The target is a Pop8-like domain-containing protein from Agaricomycetes fungi, annotated as a subunit of ribonucleases P/MRP. The binder is a 122-residue nanobody, numbered sequentially along its chain.

Target sequence: MQHPFRSDYHYILLSVSPPNVDALALRKKLQDALTQSFGLTSSSIFIDILWIADKGEQFVIRVNKEDGAKLLAAIVAWSDPPRFSLVKESPFLPSLLQEGA

Starting nanobody: QVQLVESGGGVVQAGGSLRLSCAASGSTDNILSMAWYRQAPGNVRRLVAAIMVADGSTNYEDSVRGRFTISRDNAENTVSLQMNSLKPEDTAIYYCNVWVRDPGTYLLKSSWGQGTQVTVSS

Modelled complex:
């Protein structure tokens, strides 16, 4: 079966408290949340940090479309700091960044 | 760094057409999205149309849907905006924008062109 020529990505704008500008730390904590909710088999879910606000209070990630629901569920279930909240999601990256000029 | 140069603006009668072009140069290998924005006098710059490089998907502001078409050419360094059925309210400075992944930080940076004036006379 061939891979499609188009990748179906999902882009998610998240807030984080306390703020953090360290992309590696943010990705690790998101992965920790996935592991807590879905176990180690979720460790292969691709999380790509694309943009972090200057003060670190918000950031944008890219995930495969099929993984978006798992990630959002894991964030809701995650009880430790840092706390992540969904701000907006879109298949269309510019709609998430146009107001943050 | 990515440099953007817009062209194709001008004065046209209502109902007419224009085609804007934006040539990207420099470090263009990691562009994720290309877009057109416009700014009328006294207003904020607003998204008109965008195209995602990975899958070619497009999105449009409601007021231009069906009239404007964004496309990338074969070189992938040029984005165009075909503007049909132009109305006086389309009068604005049109800006090209890209989001590009910085190879050092892996985070997105934006670049903007200088803008091209489109004037639609009644």
């Amino acid at each position: 079966m061939q891979h499609p020529f188009r990748s179906d990505y999902h882009y998610i704008l998240l807030s984080v408290s306390p703020p953090n500008v360290d992309a590696l730390a943010l990705r690790k904590k998101l992965q920790d949340a996935l592991t807590q909710s879905f176990g180690l088999t979720s460790s292969s879910i691709f999380i790509d940090i694309l943009w972090i606000a200057d003060k670190g209070e918000q950031f944008v990630i890219r995930v495969n479309k099929e993984d978006g629901a798992k990630l959002l569920a894991a964030i809701v279930a995650w009880s430790d700091p840092p706390r992540f909240s969904l701000v907006k999601e879109s298949p269309f990256l510019p709609s998430l960044l146009q107001e943050g000029a | 760094q990515v440099q953007l140069v817009e062209s194709g603006g001008g004065v046209v009668q209502a109902g007419g057409s224009l085609r804007l072009s934006c040539a990207a140069s420099g470090s263009t290998d990691n562009i994720l999205s290309m877009a057109w924005y416009r700014q009328a006098p006294g207003n904020v710059r607003r998204l008109v149309a965008a195209i995602m490089v990975a899958d070619g998907s497009t999105n449009y502001e409601d007021s231009v849907r069906g009239r404007f078409t964004i496309s990338r050419d074969n070189a992938e360094n040029t984005v165009s905006l075909q503007m049909n059925s132009l109305k006086p309210e389309d009068t604005a400075i049109y800006y090209c924008n890209v989001w590009v992944r910085d190879p050092g930080t892996y985070l997105l940076k934006s670049s903007w062109g200088q803008g091209t004036q489109v004037t639609v006379s009644s």

The nanobody's CDR3 lies along the target strand from Asp48 to Ile52, while CDR1 and CDR2 cover the target's Phe92, Leu93 and Pro94. All structures and outcomes here are model predictions, untested by experiment. Each step edits the baseline, meaning the best design so far. Edited residues belong to the binder, and the residues they touch belong to the target.

What does Ala50→Val + Thr58→Ile do? In CDR2, Ala50 rests on the target's Pro94 and Thr58 grazes Phe92. The pair is predicted to be damaging. Val50 reaches Phe92 as well, but Ile58 makes no lasting contact and the binder's Met52 loses Leu93. The extra bulk may shift the fit.

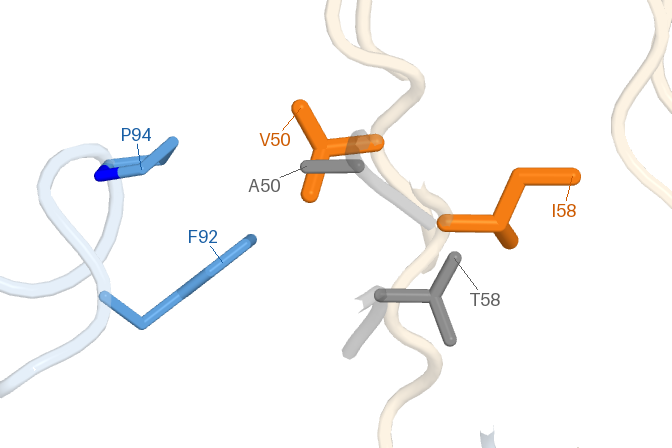
Ala50→Val + Thr58→Ile by target Phe92 and Pro94, with old side chains gray, new ones orange and target residues blue. Throughout, dashed lines are the polar contacts of just the one model drawn; only those that persist from model to model count as bonds in the text.

How does Arg101→Leu + Leu107→Phe fare? In CDR3, Arg101 forms a salt bridge with the target's Asp48, close to the like-charged Arg62, and Leu107 lies against Ile49, Leu50 and Ile52. The modelled interaction gets weaker. Leu101 only brushes the target, and Phe107 trades Ile49 for Ala23. Losing the salt bridge is a plausible cost, though either edit could be responsible.

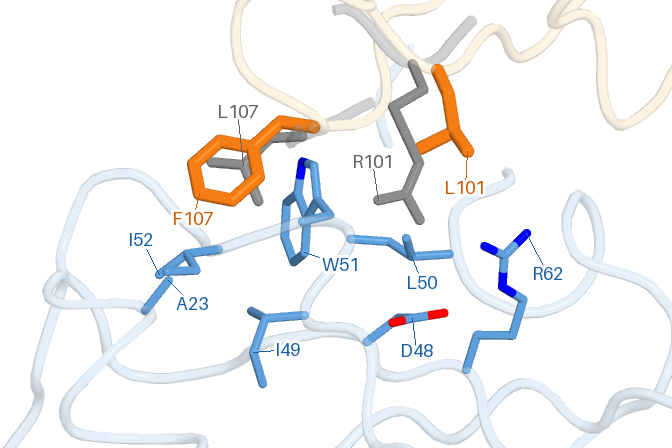
Arg101→Leu + Leu107→Phe near target Asp48, Leu50, Ile52 and Arg62.

What about Thr58→Ile + Trp99→Tyr? Thr58 skims the target's Phe92, and Trp99 in CDR3 touches Trp51 and Leu97. The modelled interface improves, and both edits enter the baseline. Tyr99 contacts Leu93, Pro94, Leu97 and Ala101, hydrogen-bonding to the Ala101 backbone. The binder's framework Tyr37 also engages target Leu97, Glu99 and Gly100. Since Ile58 still only skims Phe92, tyrosine is the likelier contributor, perhaps by securing the target's C-terminal tail.

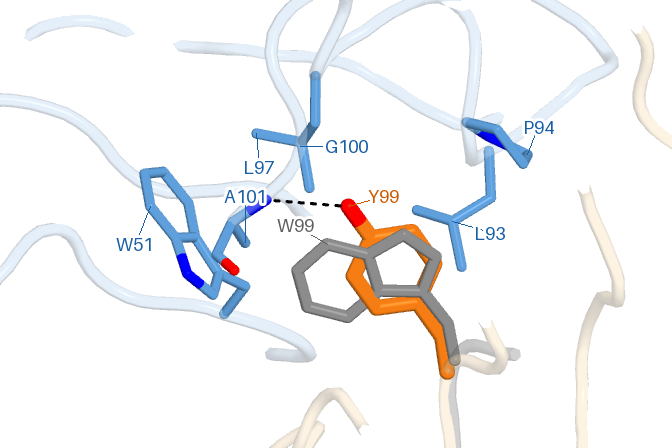
Trp99→Tyr among target Trp51, Leu93, Pro94, Leu97 and Ala101.

What follows from Tyr99→Val? Tyr99 spans the target's Leu93, Pro94, Leu97 and Ala101. The modelled interface deteriorates sharply, leaving no reliable binding arrangement. Valine is probably too short to bridge these residues, and it has no hydroxyl to offer the tail.

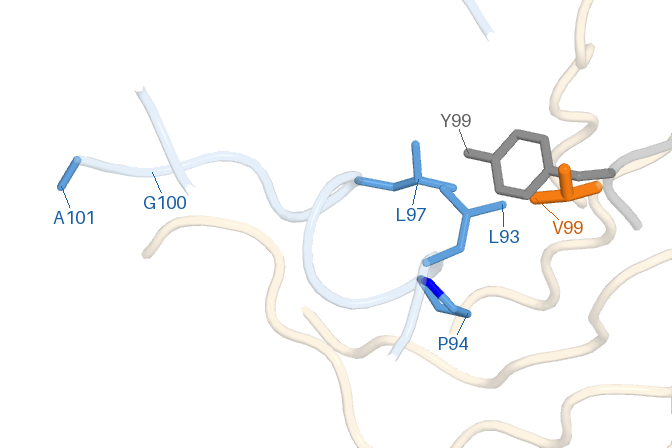
Tyr99→Val beside target Leu93, Pro94, Leu97 and Ala101.

Where does Leu108→His lead? Leu108 in CDR3 pairs backbone to backbone with the target's Leu50, its side chain nestling against Leu50 and Leu93. The edit is predicted to be severely damaging, and the nanobody cannot be placed with confidence. A flat, polar ring likely fits poorly between two leucines.

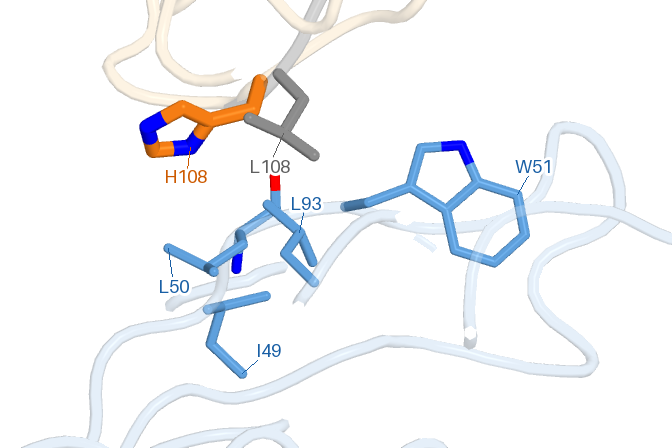
Leu108→His near target Leu50, Trp51 and Leu93.

What is the effect of Leu32→Ser? Leu32 in CDR1 leans on the target's Leu93. The modelled interaction gets much weaker. Ser32 hardly reaches Leu93, and the binder's Ser33 loses Pro94. A small polar side chain probably leaves this hydrophobic spot poorly covered.

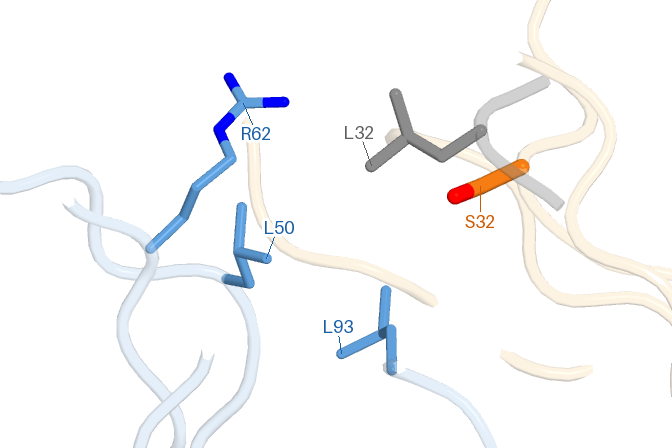
Leu32→Ser near target Leu50, Arg62 and Leu93.

How does Met52→Glu play out? Met52 in CDR2 contacts the target's Tyr11, Phe92 and Leu93. It is predicted to be highly damaging. Glu52 makes hydrogen bonds to Tyr11 and the Leu93 backbone, yet the binder's Tyr37 lets go of the tail. Those new bonds may not repay the cost of stripping water from a charged group.

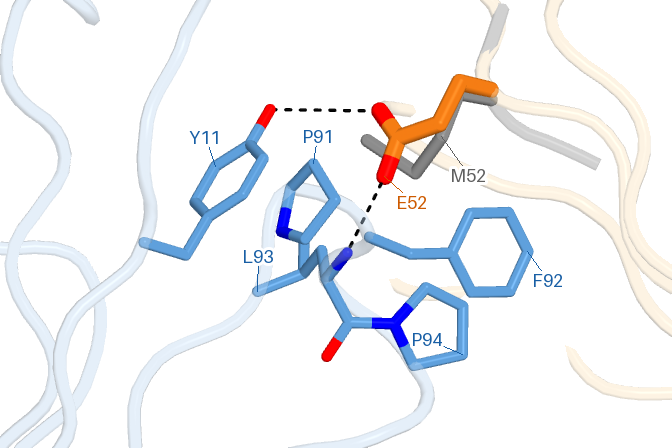
Met52→Glu among target Tyr11, Phe92 and Leu93.

What happens with Leu32→Phe + Leu107→Glu? Leu32 meets the target's Leu93, and Leu107 meets Ile49 and Leu50. The modelled interface deteriorates greatly, and no trustworthy complex emerges. The ring could crowd Leu93, or the charge could clash with the hydrophobic strand; this step cannot separate the two.

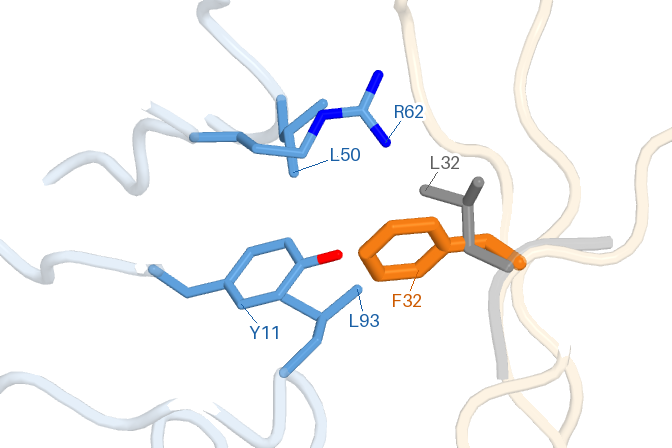
Leu32→Phe, overlaid on the earlier pose, near target Tyr11, Leu50 and Leu93.

And Ile58→Thr + Leu107→Gln? Ile58 grazes the target's Phe92, while Leu107 sits against Ile49 and Leu50. The pair is predicted to be tolerated, with little net change, so the baseline stays. Gln107 makes only light contacts. The binder's Ala54 and Asp55 pick up target Tyr9 and Asp8 as its Tyr37 loses the tail, so gains and losses may cancel.

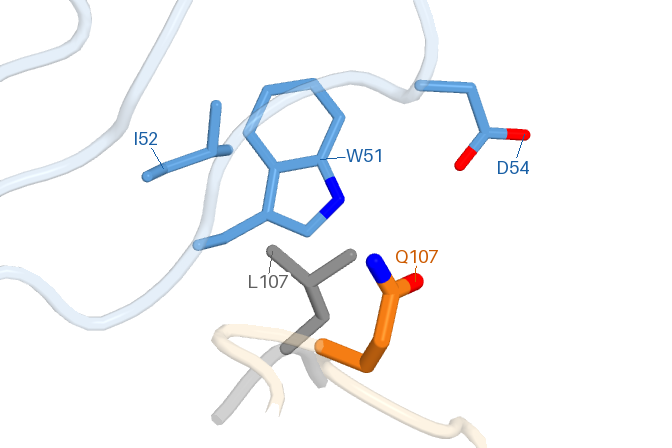
Leu107→Gln near target Trp51, Ile52 and Asp54, with the old binder overlaid on the new pose.

What comes of Ser33→Arg + Leu108→Tyr? Ser33 in CDR1 touches the target's Pro94, and Leu108 holds Leu50 and Leu93. The modelled interaction gets far weaker, with the docking left uncertain. Both replacements are larger and more polar, so either might disrupt the hydrophobic centre.

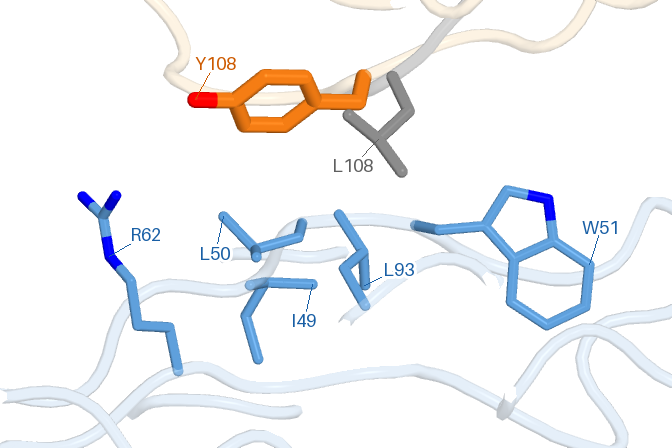
Leu108→Tyr near target Leu50, Arg62 and Leu93.

What does Thr105→Pro bring? Thr105 in CDR3 has no persistent contact with the target. The edit is predicted to be advantageous and joins the baseline. Pro105 stays clear of the target too, but the binder's Ala35 gains Pro94 and its Tyr37 gains Gln98. Proline restricts the backbone and may steady the loop in a useful shape.

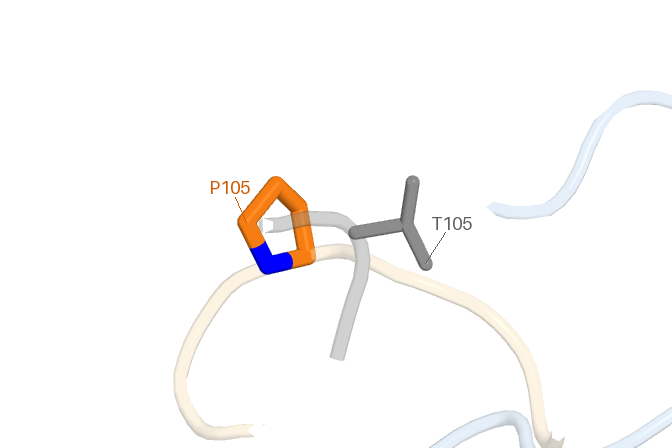
Thr105→Pro, with the old binder overlaid on the new pose and no target residue close enough to draw.

How about Gly56→Asp + Ile58→Thr? In CDR2, Gly56 makes no regular target contact and Ile58 just brushes Phe92. The modelled interaction gets stronger, and both edits are carried forward, restoring the original Thr58. Contacts are essentially unchanged, so they explain neither the gain nor which edit supplies it.

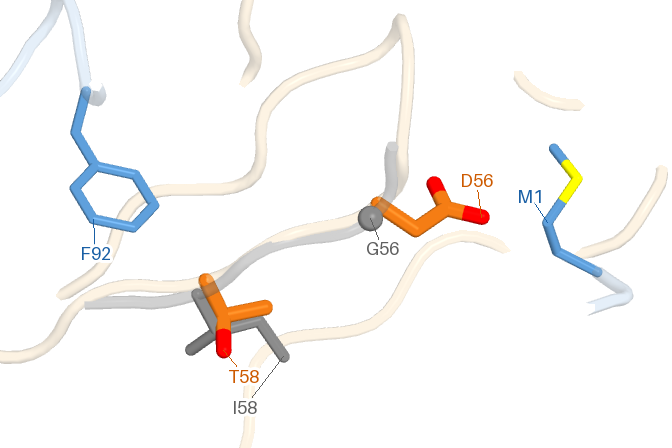
Gly56→Asp + Ile58→Thr near target Met1 and Phe92.

What does Ser33→Glu do? Ser33 sits against the target's Pro94. The modelled interface deteriorates drastically, and no convincing placement remains. There is probably too little room beside the proline ring for a longer, charged side chain.

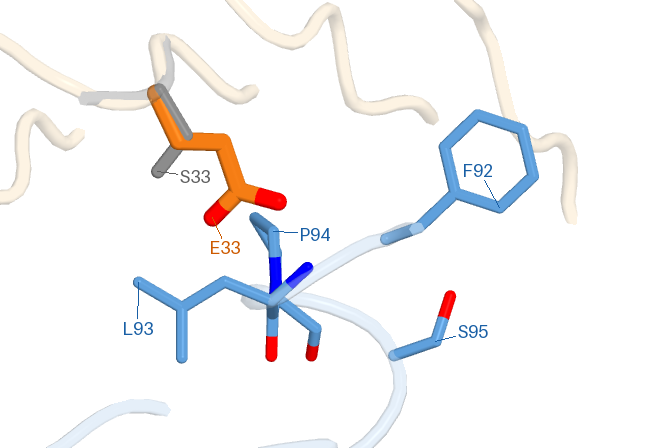
Ser33→Glu, overlaid on the earlier pose, near target Leu93, Pro94 and Ser95.

How does Ala50→Val fare alone? Ala50 still rests on the target's Pro94. The edit is predicted to be damaging. Val50 again adds Phe92, and the binder's Asp56 forms a salt bridge with target Arg6. However, the binder's Ala35 loses Pro94 and its Tyr37 loses Leu97 and Glu99, suggesting that valine props the surfaces apart.

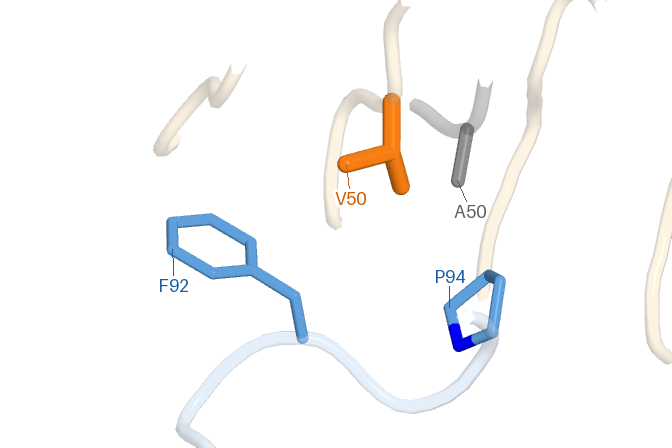
Ala50→Val beside target Phe92 and Pro94.

What results from Ala50→Gly + Tyr99→Arg? Both old residues touch the target's Pro94, and Tyr99 also reaches Leu93, Leu97 and Ala101. The modelled interaction gets much weaker. Gly50 merely skims Phe92, and Arg99 keeps only Leu97, without the hydrogen bond to Ala101. Uncovering Pro94 and loosening the tail probably both matter.

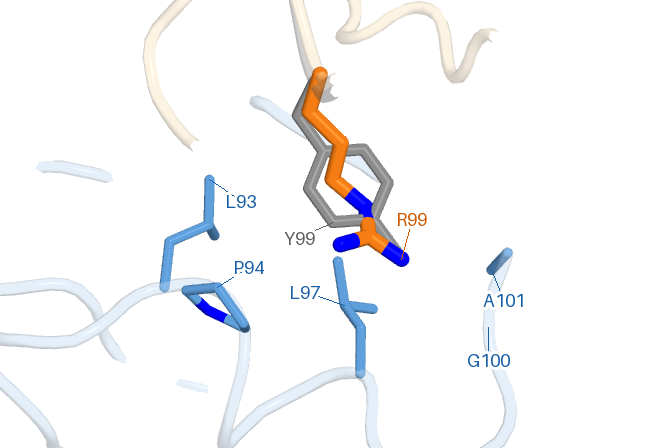
Tyr99→Arg near target Leu93, Pro94, Leu97 and Ala101.

Where does Ser57→Ala + Thr58→Ile lead? Ser57 in CDR2 contacts the target's Phe92, which Thr58 only grazes. The modelled interface deteriorates. Ala57 adds Ser7, and the binder's Ala54 and Asp55 gain Tyr9 and Asp8, while its Ala35 and Tyr37 lose contacts with Pro94 and the tail. The nanobody may tilt toward the target's N-terminal segment at the tail's expense.

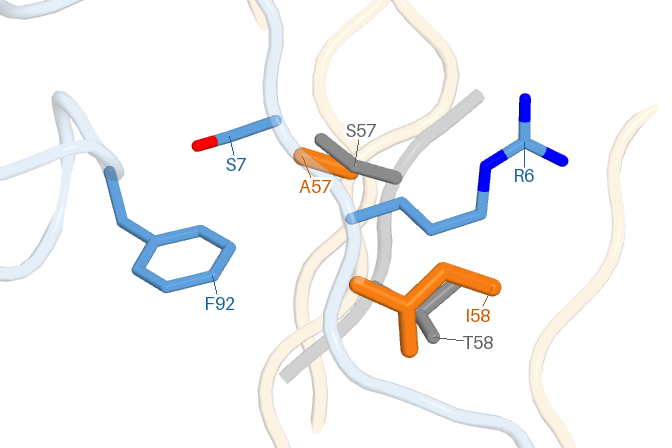
Ser57→Ala + Thr58→Ile near target Arg6, Ser7 and Phe92, with the old binder overlaid on the new pose.

What about Leu107→Ala + Leu108→Phe? Leu107 runs along the target's Ile49 to Ile52, and Leu108 contacts Leu50 and Leu93. The pair is predicted to be very damaging, yielding no dependable bound structure. Alanine removes hydrophobic surface and phenylalanine adds bulk, and either could unsettle the pairing with the strand.

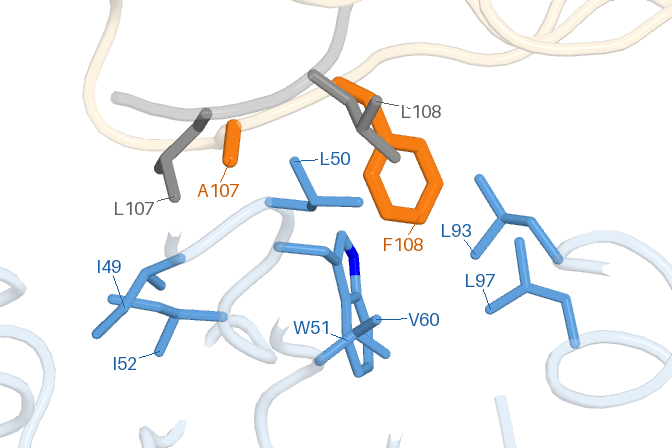
Leu107→Ala + Leu108→Phe by target Ile49 to Ile52 and Leu93.

What is the effect of Ser33→Tyr + Leu108→Ala? Ser33 adjoins the target's Pro94, and Leu108 lies against Leu50 and Leu93. The modelled interaction gets far weaker, and the nanobody's position is unresolved. Tyrosine may overfill one site while alanine leaves a gap at the other.

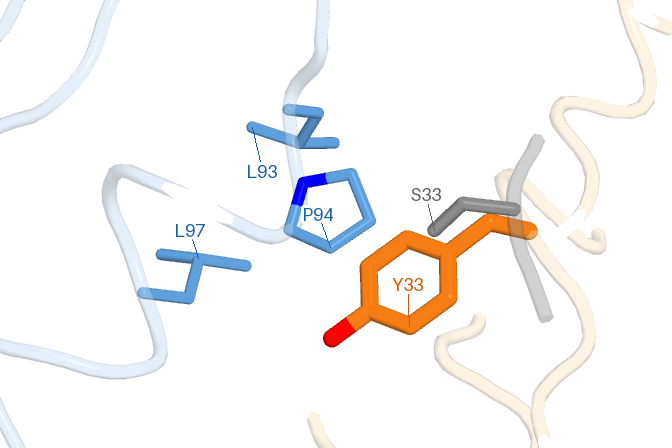
Ser33→Tyr beside target Leu93, Pro94 and Leu97.

What happens with Met52→Leu + Asp55→Tyr? In CDR2, Met52 contacts the target's Tyr11 and Phe92, and Asp55 lightly touches Pro4 and Arg6. The modelled interface deteriorates severely, with no credible docking. Branched leucine may fit less well than flexible methionine, or tyrosine may crowd the target's N-terminal segment.

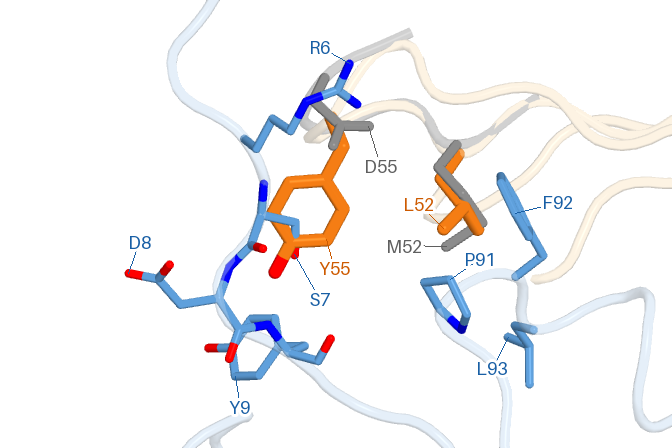
Met52→Leu + Asp55→Tyr, overlaid on the earlier pose, near target Arg6, Asp8 and Phe92.

The best design overall carries Gly56→Asp + Trp99→Tyr + Thr105→Pro. Its modelled interaction is far stronger than that of the start, and its interface is predicted with confidence.

Final nanobody: QVQLVESGGGVVQAGGSLRLSCAASGSTDNILSMAWYRQAPGNVRRLVAAIMVADDSTNYEDSVRGRFTISRDNAENTVSLQMNSLKPEDTAIYYCNVYVRDPGPYLLKSSWGQGTQVTVSS

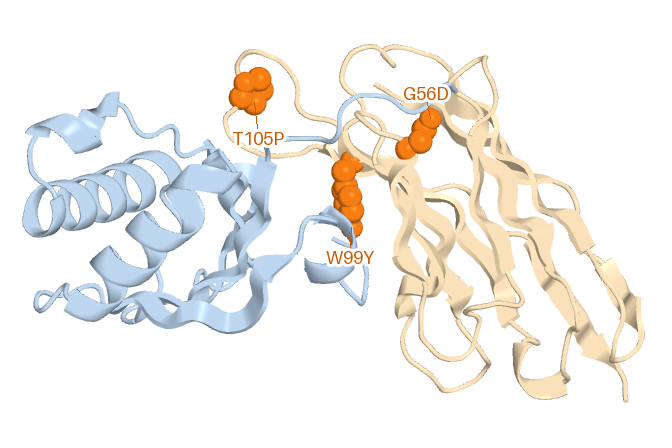
The whole final complex, with the target pale blue, the binder pale orange and side chains that differ from the start as orange spheres.

For this target, the predictions favor close hydrophobic cover of Leu50, Phe92, Leu93 and Pro94. On the binder, that means leucines at 32 and 108, flexible methionine at 52, and small residues, Ser33 and Ala50, against the target's proline. They also favor Tyr99, which together with framework residues such as Tyr37 holds the target's tail from Leu97 to Ala101. Proline at binder position 105 appears to help indirectly. Keeping Arg101 opposite the target's Asp48 and pairing Asp56 with Thr58 are supported only by combined edits, while position 107 seems able to accept neutral glutamine.

The predictions argue against charge at binder positions 33 and 52, polar replacements for Leu32 or Leu108, and valine at 50 or 99. They also caution against gaining contacts elsewhere at the cost of the target's tail.